Designing a nanobody against ribonuclease VapC

The target, ribonuclease VapC from Actinomycetes: MTAVFIDSTILLHAAGGDHAMRAPSRRWLEAAASGGMALHASVEAGQEFLFHRLRKSTPEQATAQFGLIDGLITWHPFDEEVLRRSVALAATGALGGRDAMHAATALAAGFTEIVSADRDFDKVPGLARRDPGDLPD

The starting nanobody: QLQLVESGGGLVQAGGSLRLSCTASGSSNVMGWFRQGPGKEREFVASIWWGNGKTYYVDSVKGRFTISRDNAKNTLYLQMNSLKSEDTAVYYCAAIGLFNPYEVSHWGKGTRVTVSS

Computed backbone of the complex, before any changes:
Amino acid sequence: MTAVFIDSTILLHAAGGDHAMRAPSRRWLEAAASGGMALHASVEAGQEFLFHRLRKSTPEQATAQFGLIDGLITWHPFDEEVLRRSVALAATGALGGRDAMHAATALAAGFTEIVSADRDFDKVPGLARRDPGDLPD
Amino acid sequence: QLQLVESGGGLVQAGGSLRLSCTASGSSNVMGWFRQGPGKEREFVASIWWGNGKTYYVDSVKGRFTISRDNAKNTLYLQMNSLKSEDTAVYYCAAIGLFNPYEVSHWGKGTRVTVSS
């Protein structure tokens, strides 16, 4: 069973309103789920998702929406190791903000690939970016 | 056009059990159950990912209700145990959005469940 690490933006685009990446993100996630891929993400991605939906819907709707993706995704923790890796990535100038946390989490969890439309992930040593426009195998 | 037909509703005493069925004329990636109690808005109850069988339940039914599917028969089930008067509602089968259970593309006609004390 193929395990794949995803960033937060795929989830946000799939769940959100009109955006050029909504349909590609939805197609990618549908294909991955139907193909039996194990989806992995950082807990920061889960927090981003929940807070985004809380701003756009009622708490009942937002928590139900989170509950649906929670059953699909294996979450990876934010700890001291992830923090220090994030600082190291930020120091290179390659990534900033929460993108550094997503990449650091992926690397700490032993992943060498991240699915993201954000080309800034191409700059991260040890991590290859896979575009969600390219459907999973 | 996808059609959803529910069955299995009825009158049951509190503490009892019922099993609802929903036959679908086609496929959908996520299916679920909603319910509408007297004088209330329709509310989400449970969902299942058709391909991998992963489920989600609202807290009020956790441990009492079980959603399941039979891929060969294109049939969705809701096993309802330890029923309470608060569970009295019309129950609807739904084809729902991948990442938003309130994004419903198709509704069934509903099946009535009445829980008496």

The site is mostly helical, with nonpolar target residues such as L29, A33, A64, L68 and L72 alongside the charged R26 and E30. Initially, binder W49, F99 and P101 meet the nonpolar surface, while binder E103 pairs with target R22 and R26. Numbering is sequential along each chain, not by an antibody scheme.

All structures and binding effects here are computed, not measured. Each round modifies the incumbent, the best design so far, and only an improvement is carried forward.

Round 1. Which way does binding move with S28T and F99V? Prediction: upward, and both replacements are kept. Binder V99 retains target A14, A15 and I69 but gives up L29, L72 and a backbone hydrogen bond to Q65. Binder N52 gains a hydrogen bond to target G71's backbone, and binder E103 loses target R22. Position 28 makes no lasting contact, so a better fit of the smaller valine is plausible, though not isolated.

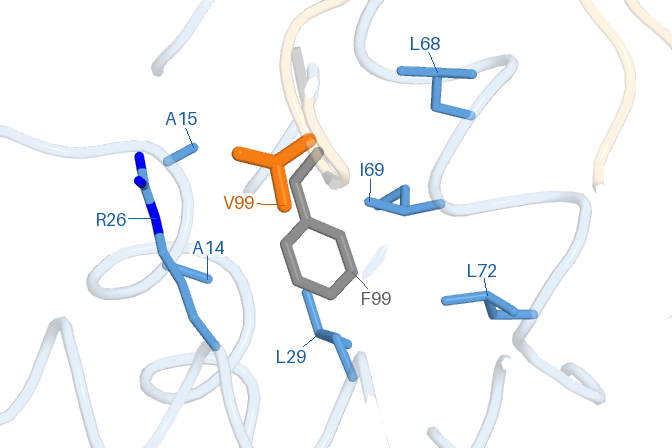
F99V, with the old side chain gray, the new one orange and target residues including A14, A15 and I69 blue. Dashes in these pictures mark polar contacts in a single prediction; some don't hold up in repeat predictions, and the text doesn't count them.

Round 2. Does binding rise after G51H, Y56F and L98V? Prediction: no, it stays about flat, and the incumbent remains. Binder H51 reaches target S34 and G35, and binder V98 adds target L29. Lacking the hydroxyl, binder F56 loses the hydrogen bond to target T63. Gains and losses may cancel.

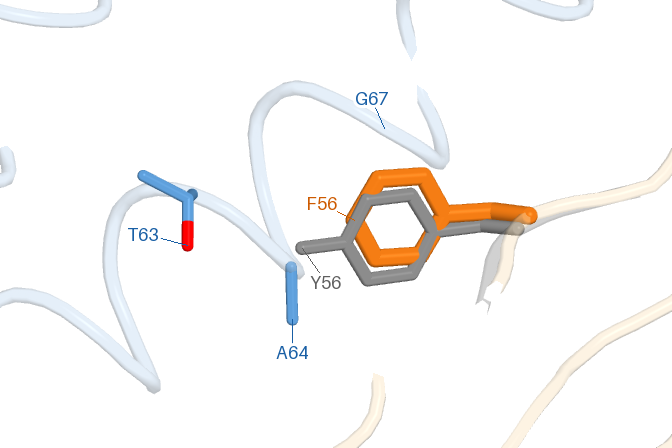
Y56F beside target T63, A64 and G67.

Round 3. Should we worry that W49F and L98K might wreck binding? Prediction: yes, binding worsens greatly. In the incumbent, W49 lies against target A33, L68, G71 and L72 and hydrogen-bonds to L68's backbone, while binder L98 touches target E30. The variant cannot be placed reliably. Phenylalanine cannot form that bond, and lysine's charge may suit the nonpolar surroundings poorly despite E30.

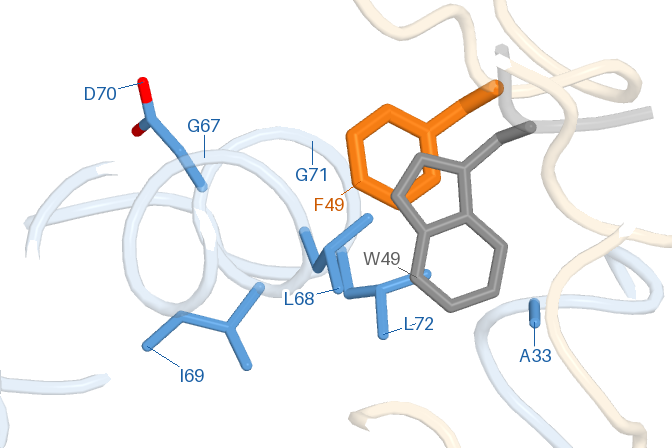
W49F with target A33, L68, G71 and L72.

Round 4. Do W49V, K54Q and L98V give the target a stronger partner than the incumbent? Prediction: yes, a stronger one, and all three are kept. Binder V49 holds only target A33 and L72, binder Q54 stays on target G71, and binder V98 adds target L29. Elsewhere, binder V30 meets target L68, and binder G51 forms a backbone hydrogen bond with target A33. Smaller side chains may let the loops settle closer.

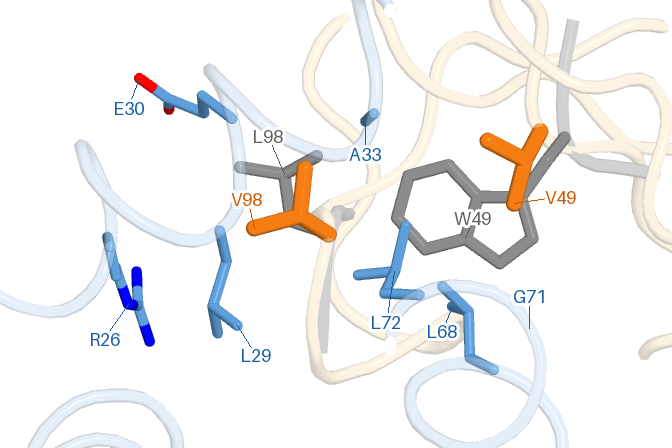
L98V and W49V with target L29, E30, A33 and L72.

Round 5. In which direction do Y56F and Y102I take binding? Prediction: sharply downward. Binder F56 keeps target A64 and G67, but I102 loses the tyrosine's contact with target Q61, and binder V99 leaves target L29 and I69. Since Y56F is tolerated in round 2, suspicion falls on removing the ring at 102.

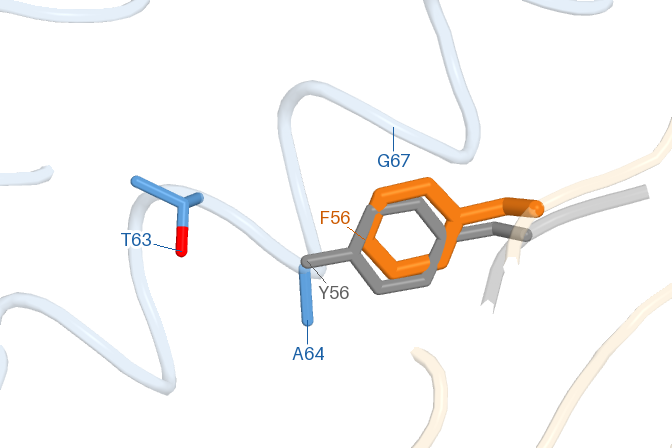
Y56F near target T63, A64 and G67.

Round 6. Do N29R and I96W raise binding? Prediction: no, it falls steeply. Beforehand, binder N29 touches target E30 and A33, and binder I96 only grazes target L68. Both new side chains are larger and might crowd the interface, but there is no dependable model of the complex to show it.

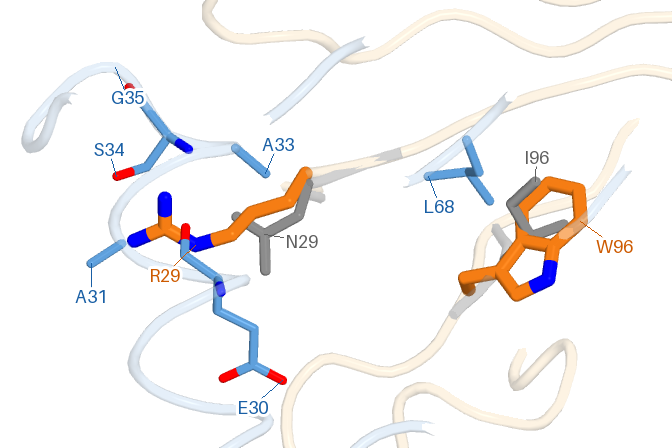
N29R and I96W, overlaid on the earlier design's pose, with target E30, A33 and L68.

Round 7. Are S47N and V49Y cause for concern? Prediction: yes, binding becomes much worse. Binder Y49 adds target L68 and G71 and a hydrogen bond to L68's backbone, while binder N47, like the serine, only brushes L68. However, binder V30 loses target L68 and binder V99 loses target I69. These contacts do not readily explain so large a drop.

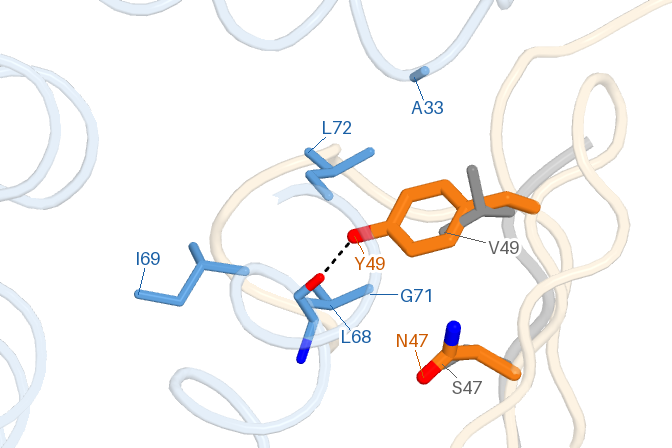
V49Y and S47N with target A33, L68, G71 and L72.

Round 8. Is a nanobody with S47R, N100L and Y102F a stronger partner? Prediction: no, a far weaker one. Binder R47 gains hydrogen bonds to the backbone of target G67 and L68, and binder L100 and F102 keep target Q65 and Q61 respectively. Yet binder F44 loses target A64, and binder V99 loses target I69. The long arginine may bond at the expense of the surrounding fit.

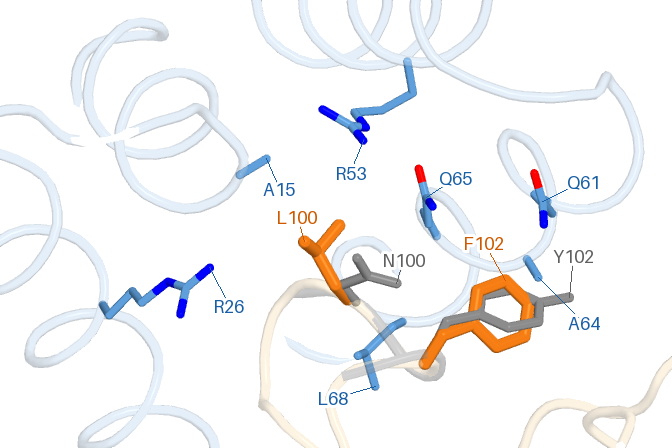
N100L and Y102F with target Q61, A64 and Q65.

Round 9. Where does binding go with N29R and V98Y? Prediction: far downward. Binder R29 forms a salt bridge with target E30 but leaves A33. Binder Y98 trades target L29 for A33, and binder V30 loses target L68. The new charge pair apparently cannot offset the disturbed nonpolar fit.

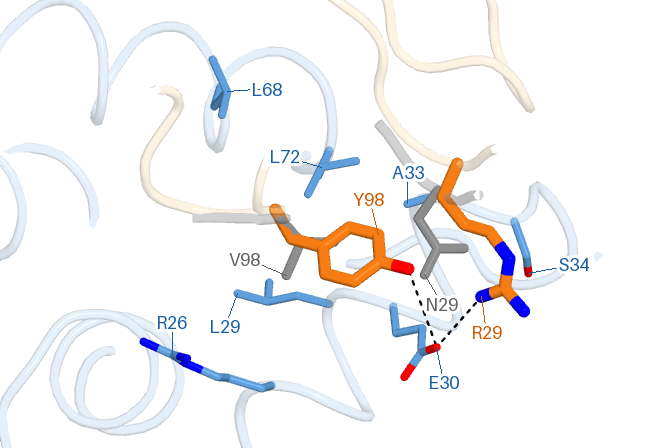
V98Y and N29R with target L29, E30 and A33.

Round 10. Does binding increase after Q54I and P101L? Prediction: no, it drops greatly. Binder I54 still touches target G71, while L101 keeps target A64 and L68 but loses Q65. Binder F44, V99 and N100 also shed contacts. Proline restricts the backbone, so replacing it may unsettle the loop.

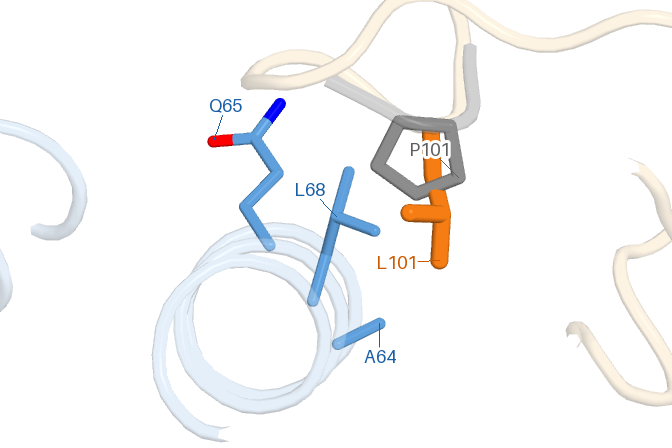
P101L with target A64, Q65 and L68.

Round 11. Should we fear for binding with V98L and P101L? Prediction: yes, it deteriorates badly. Binder L98 adds target A33, and L101 touches the same target residues as proline. The losses lie elsewhere: binder V30 leaves target L68, and binder V99 leaves target F49. Again, loop shape may matter more than local contact.

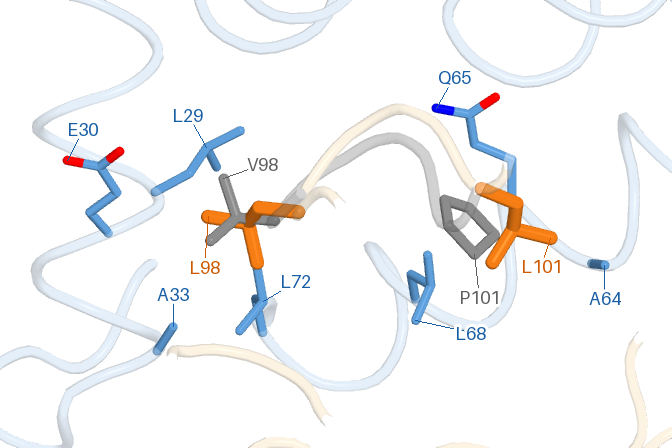
V98L and P101L with target L29, A33, A64 and L68.

Round 12. Would T28V, V30T and P101L make a stronger partner? Prediction: no, a much weaker one. No trustworthy bound arrangement emerges. Binder T28 has no stable contact to lose, but V30T puts a hydroxyl where valine meets target L68, and the proline against target A64, Q65 and L68 is gone again. Either change could contribute.

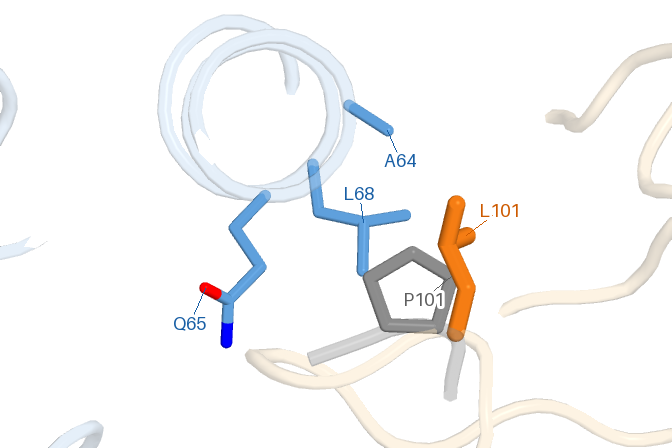
P101L beside target A64, Q65 and L68.

Round 13. Which way do N29S and V49Y shift binding? Prediction: upward, and both join the incumbent. Binder S29 exchanges asparagine's contacts with target E30 and A33 for a hydrogen bond to E30. Binder Y49 keeps target A33 and L72, adds L68 and hydrogen-bonds to its backbone. Binder N52 switches its hydrogen bonding from target G71 to A33. Round 7 puts the same tyrosine into the same incumbent, so the accompanying replacement makes the difference: S47N may hurt, N29S may help, or both.

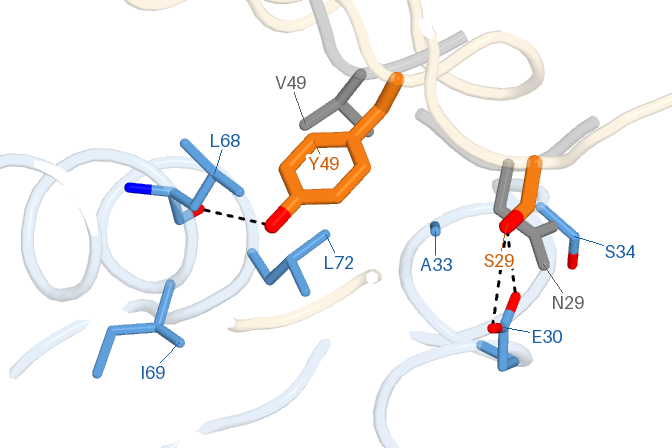
V49Y and N29S with target E30, A33, L68 and L72.

Round 14. Does binding climb with Y49W, V98L and V99F? Prediction: no, it falls sharply. All three restore starting residues. Binder W49 matches the tyrosine's contacts, but L98 loses target L29. Binder F99 gives up target A15, F49 and I69 for R26 and a backbone hydrogen bond to Q65. Its ring may be too bulky for the patch that valine occupies.

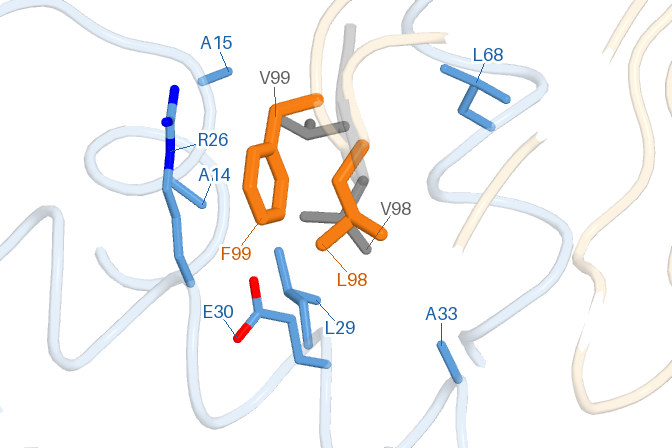
V99F and V98L with target A14, A15, R26 and L29.

Round 15. Need we worry about Y49F and V98I? Prediction: no, binding seems about unchanged, and the incumbent stays. Binder F49 loses the hydrogen bond to target L68 but keeps the nonpolar contacts and adds G71. Binder I98 adds target R26 and L72. Either the hydroxyl matters little or the extra contacts compensate.

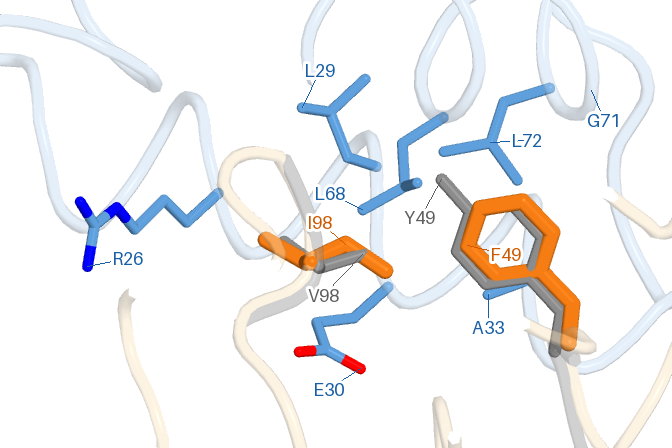
V98I and Y49F with target R26, L29, L68 and L72.

Round 16. Do Y49D and E103V offer the target a stronger partner? Prediction: no, a far weaker one. The variant's placement is uncertain, so we reason from the incumbent. Aspartate brings a charge to where binder Y49 covers target A33, L68 and L72, and valine cannot keep binder E103's salt bridge with target R26. Both could be costly.

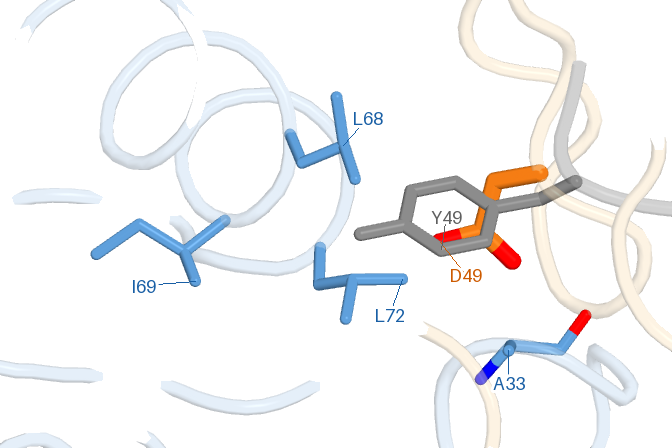
Y49D, overlaid on the earlier design's pose, with target A33, L68, I69 and L72.

Round 17. What direction does binding take with Y49M, V98K and N100L? Prediction: steeply downward. No convincing complex forms in the model. The replacements remove the ring against target L68, the valine against target L29 and E30, and the amide beside target Q65. Lysine at 98 echoes round 3, though neither round isolates it.

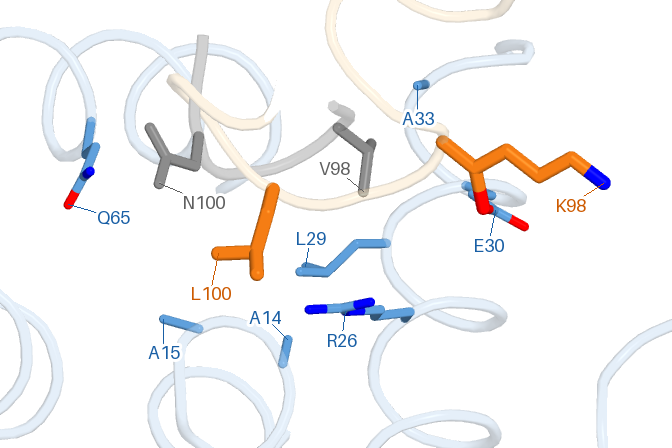
N100L and V98K with target L29, E30 and Q65.

Round 18. Does binding rise after V99L and P101M? Prediction: no, it falls a long way. Both new side chains touch the same target residues as before, so their contacts do not explain it. Binder F44 loses target A64, and binder N52 moves from target A33 back to G71, suggesting that the larger residues shift the nanobody's seating.

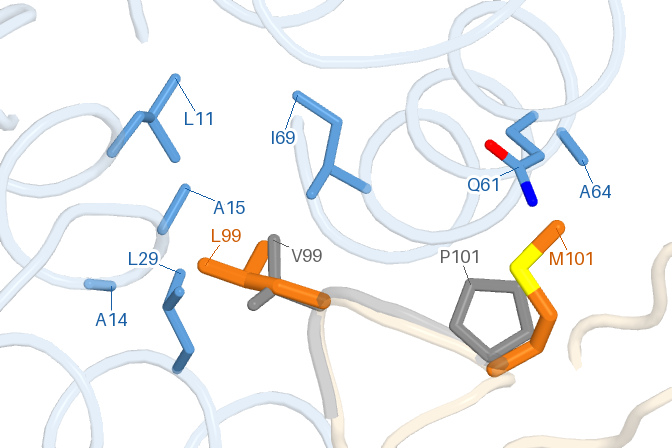
V99L and P101M with target A14, A15, L29, A64 and I69.

The best design comes from round 13. It carries S28T, N29S, W49Y, K54Q, L98V and F99V, and is predicted to bind far better than the start.

Its sequence: QLQLVESGGGLVQAGGSLRLSCTASGSTSVMGWFRQGPGKEREFVASIYWGNGQTYYVDSVKGRFTISRDNAKNTLYLQMNSLKSEDTAVYYCAAIGVVNPYEVSHWGKGTRVTVSS

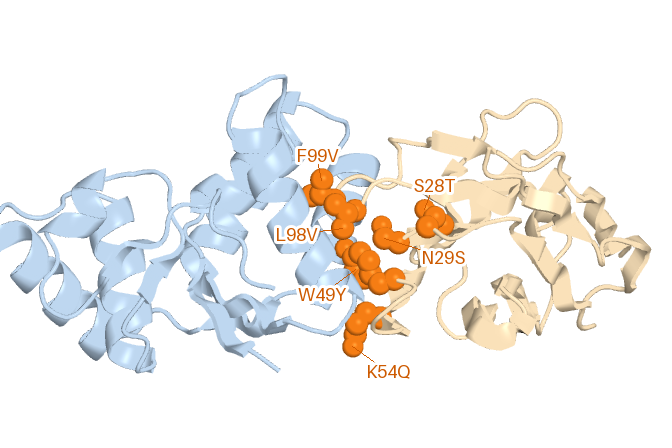
The whole final complex, with the target pale blue, the binder pale orange and side chains that differ from the start as orange spheres.

What, then, does this target want? The predictions favor compact nonpolar residues in the binder's central loop: valine or isoleucine at 98 against target L29 and E30, valine at 99 among target A14, A15, L29, F49 and I69, and proline at 101 against target A64, Q65 and L68. At binder 49 they favor an uncharged side chain over target A33 and L72, with tyrosine in the best design and phenylalanine comparable alongside I98. Around this core, binder S29 hydrogen-bonds to target E30, binder F44 and Y56 cover target A64, binder Y102 meets target Q61, and binder E103 pairs with target R26.

The predictions disfavor binders that replace P101 or S47, enlarge V99, or put a charge at 29, 49 or 98. Because every round combines replacements, these preferences are inferences, and any new hydrogen bond or salt bridge should be weighed against the nonpolar fit it may disturb.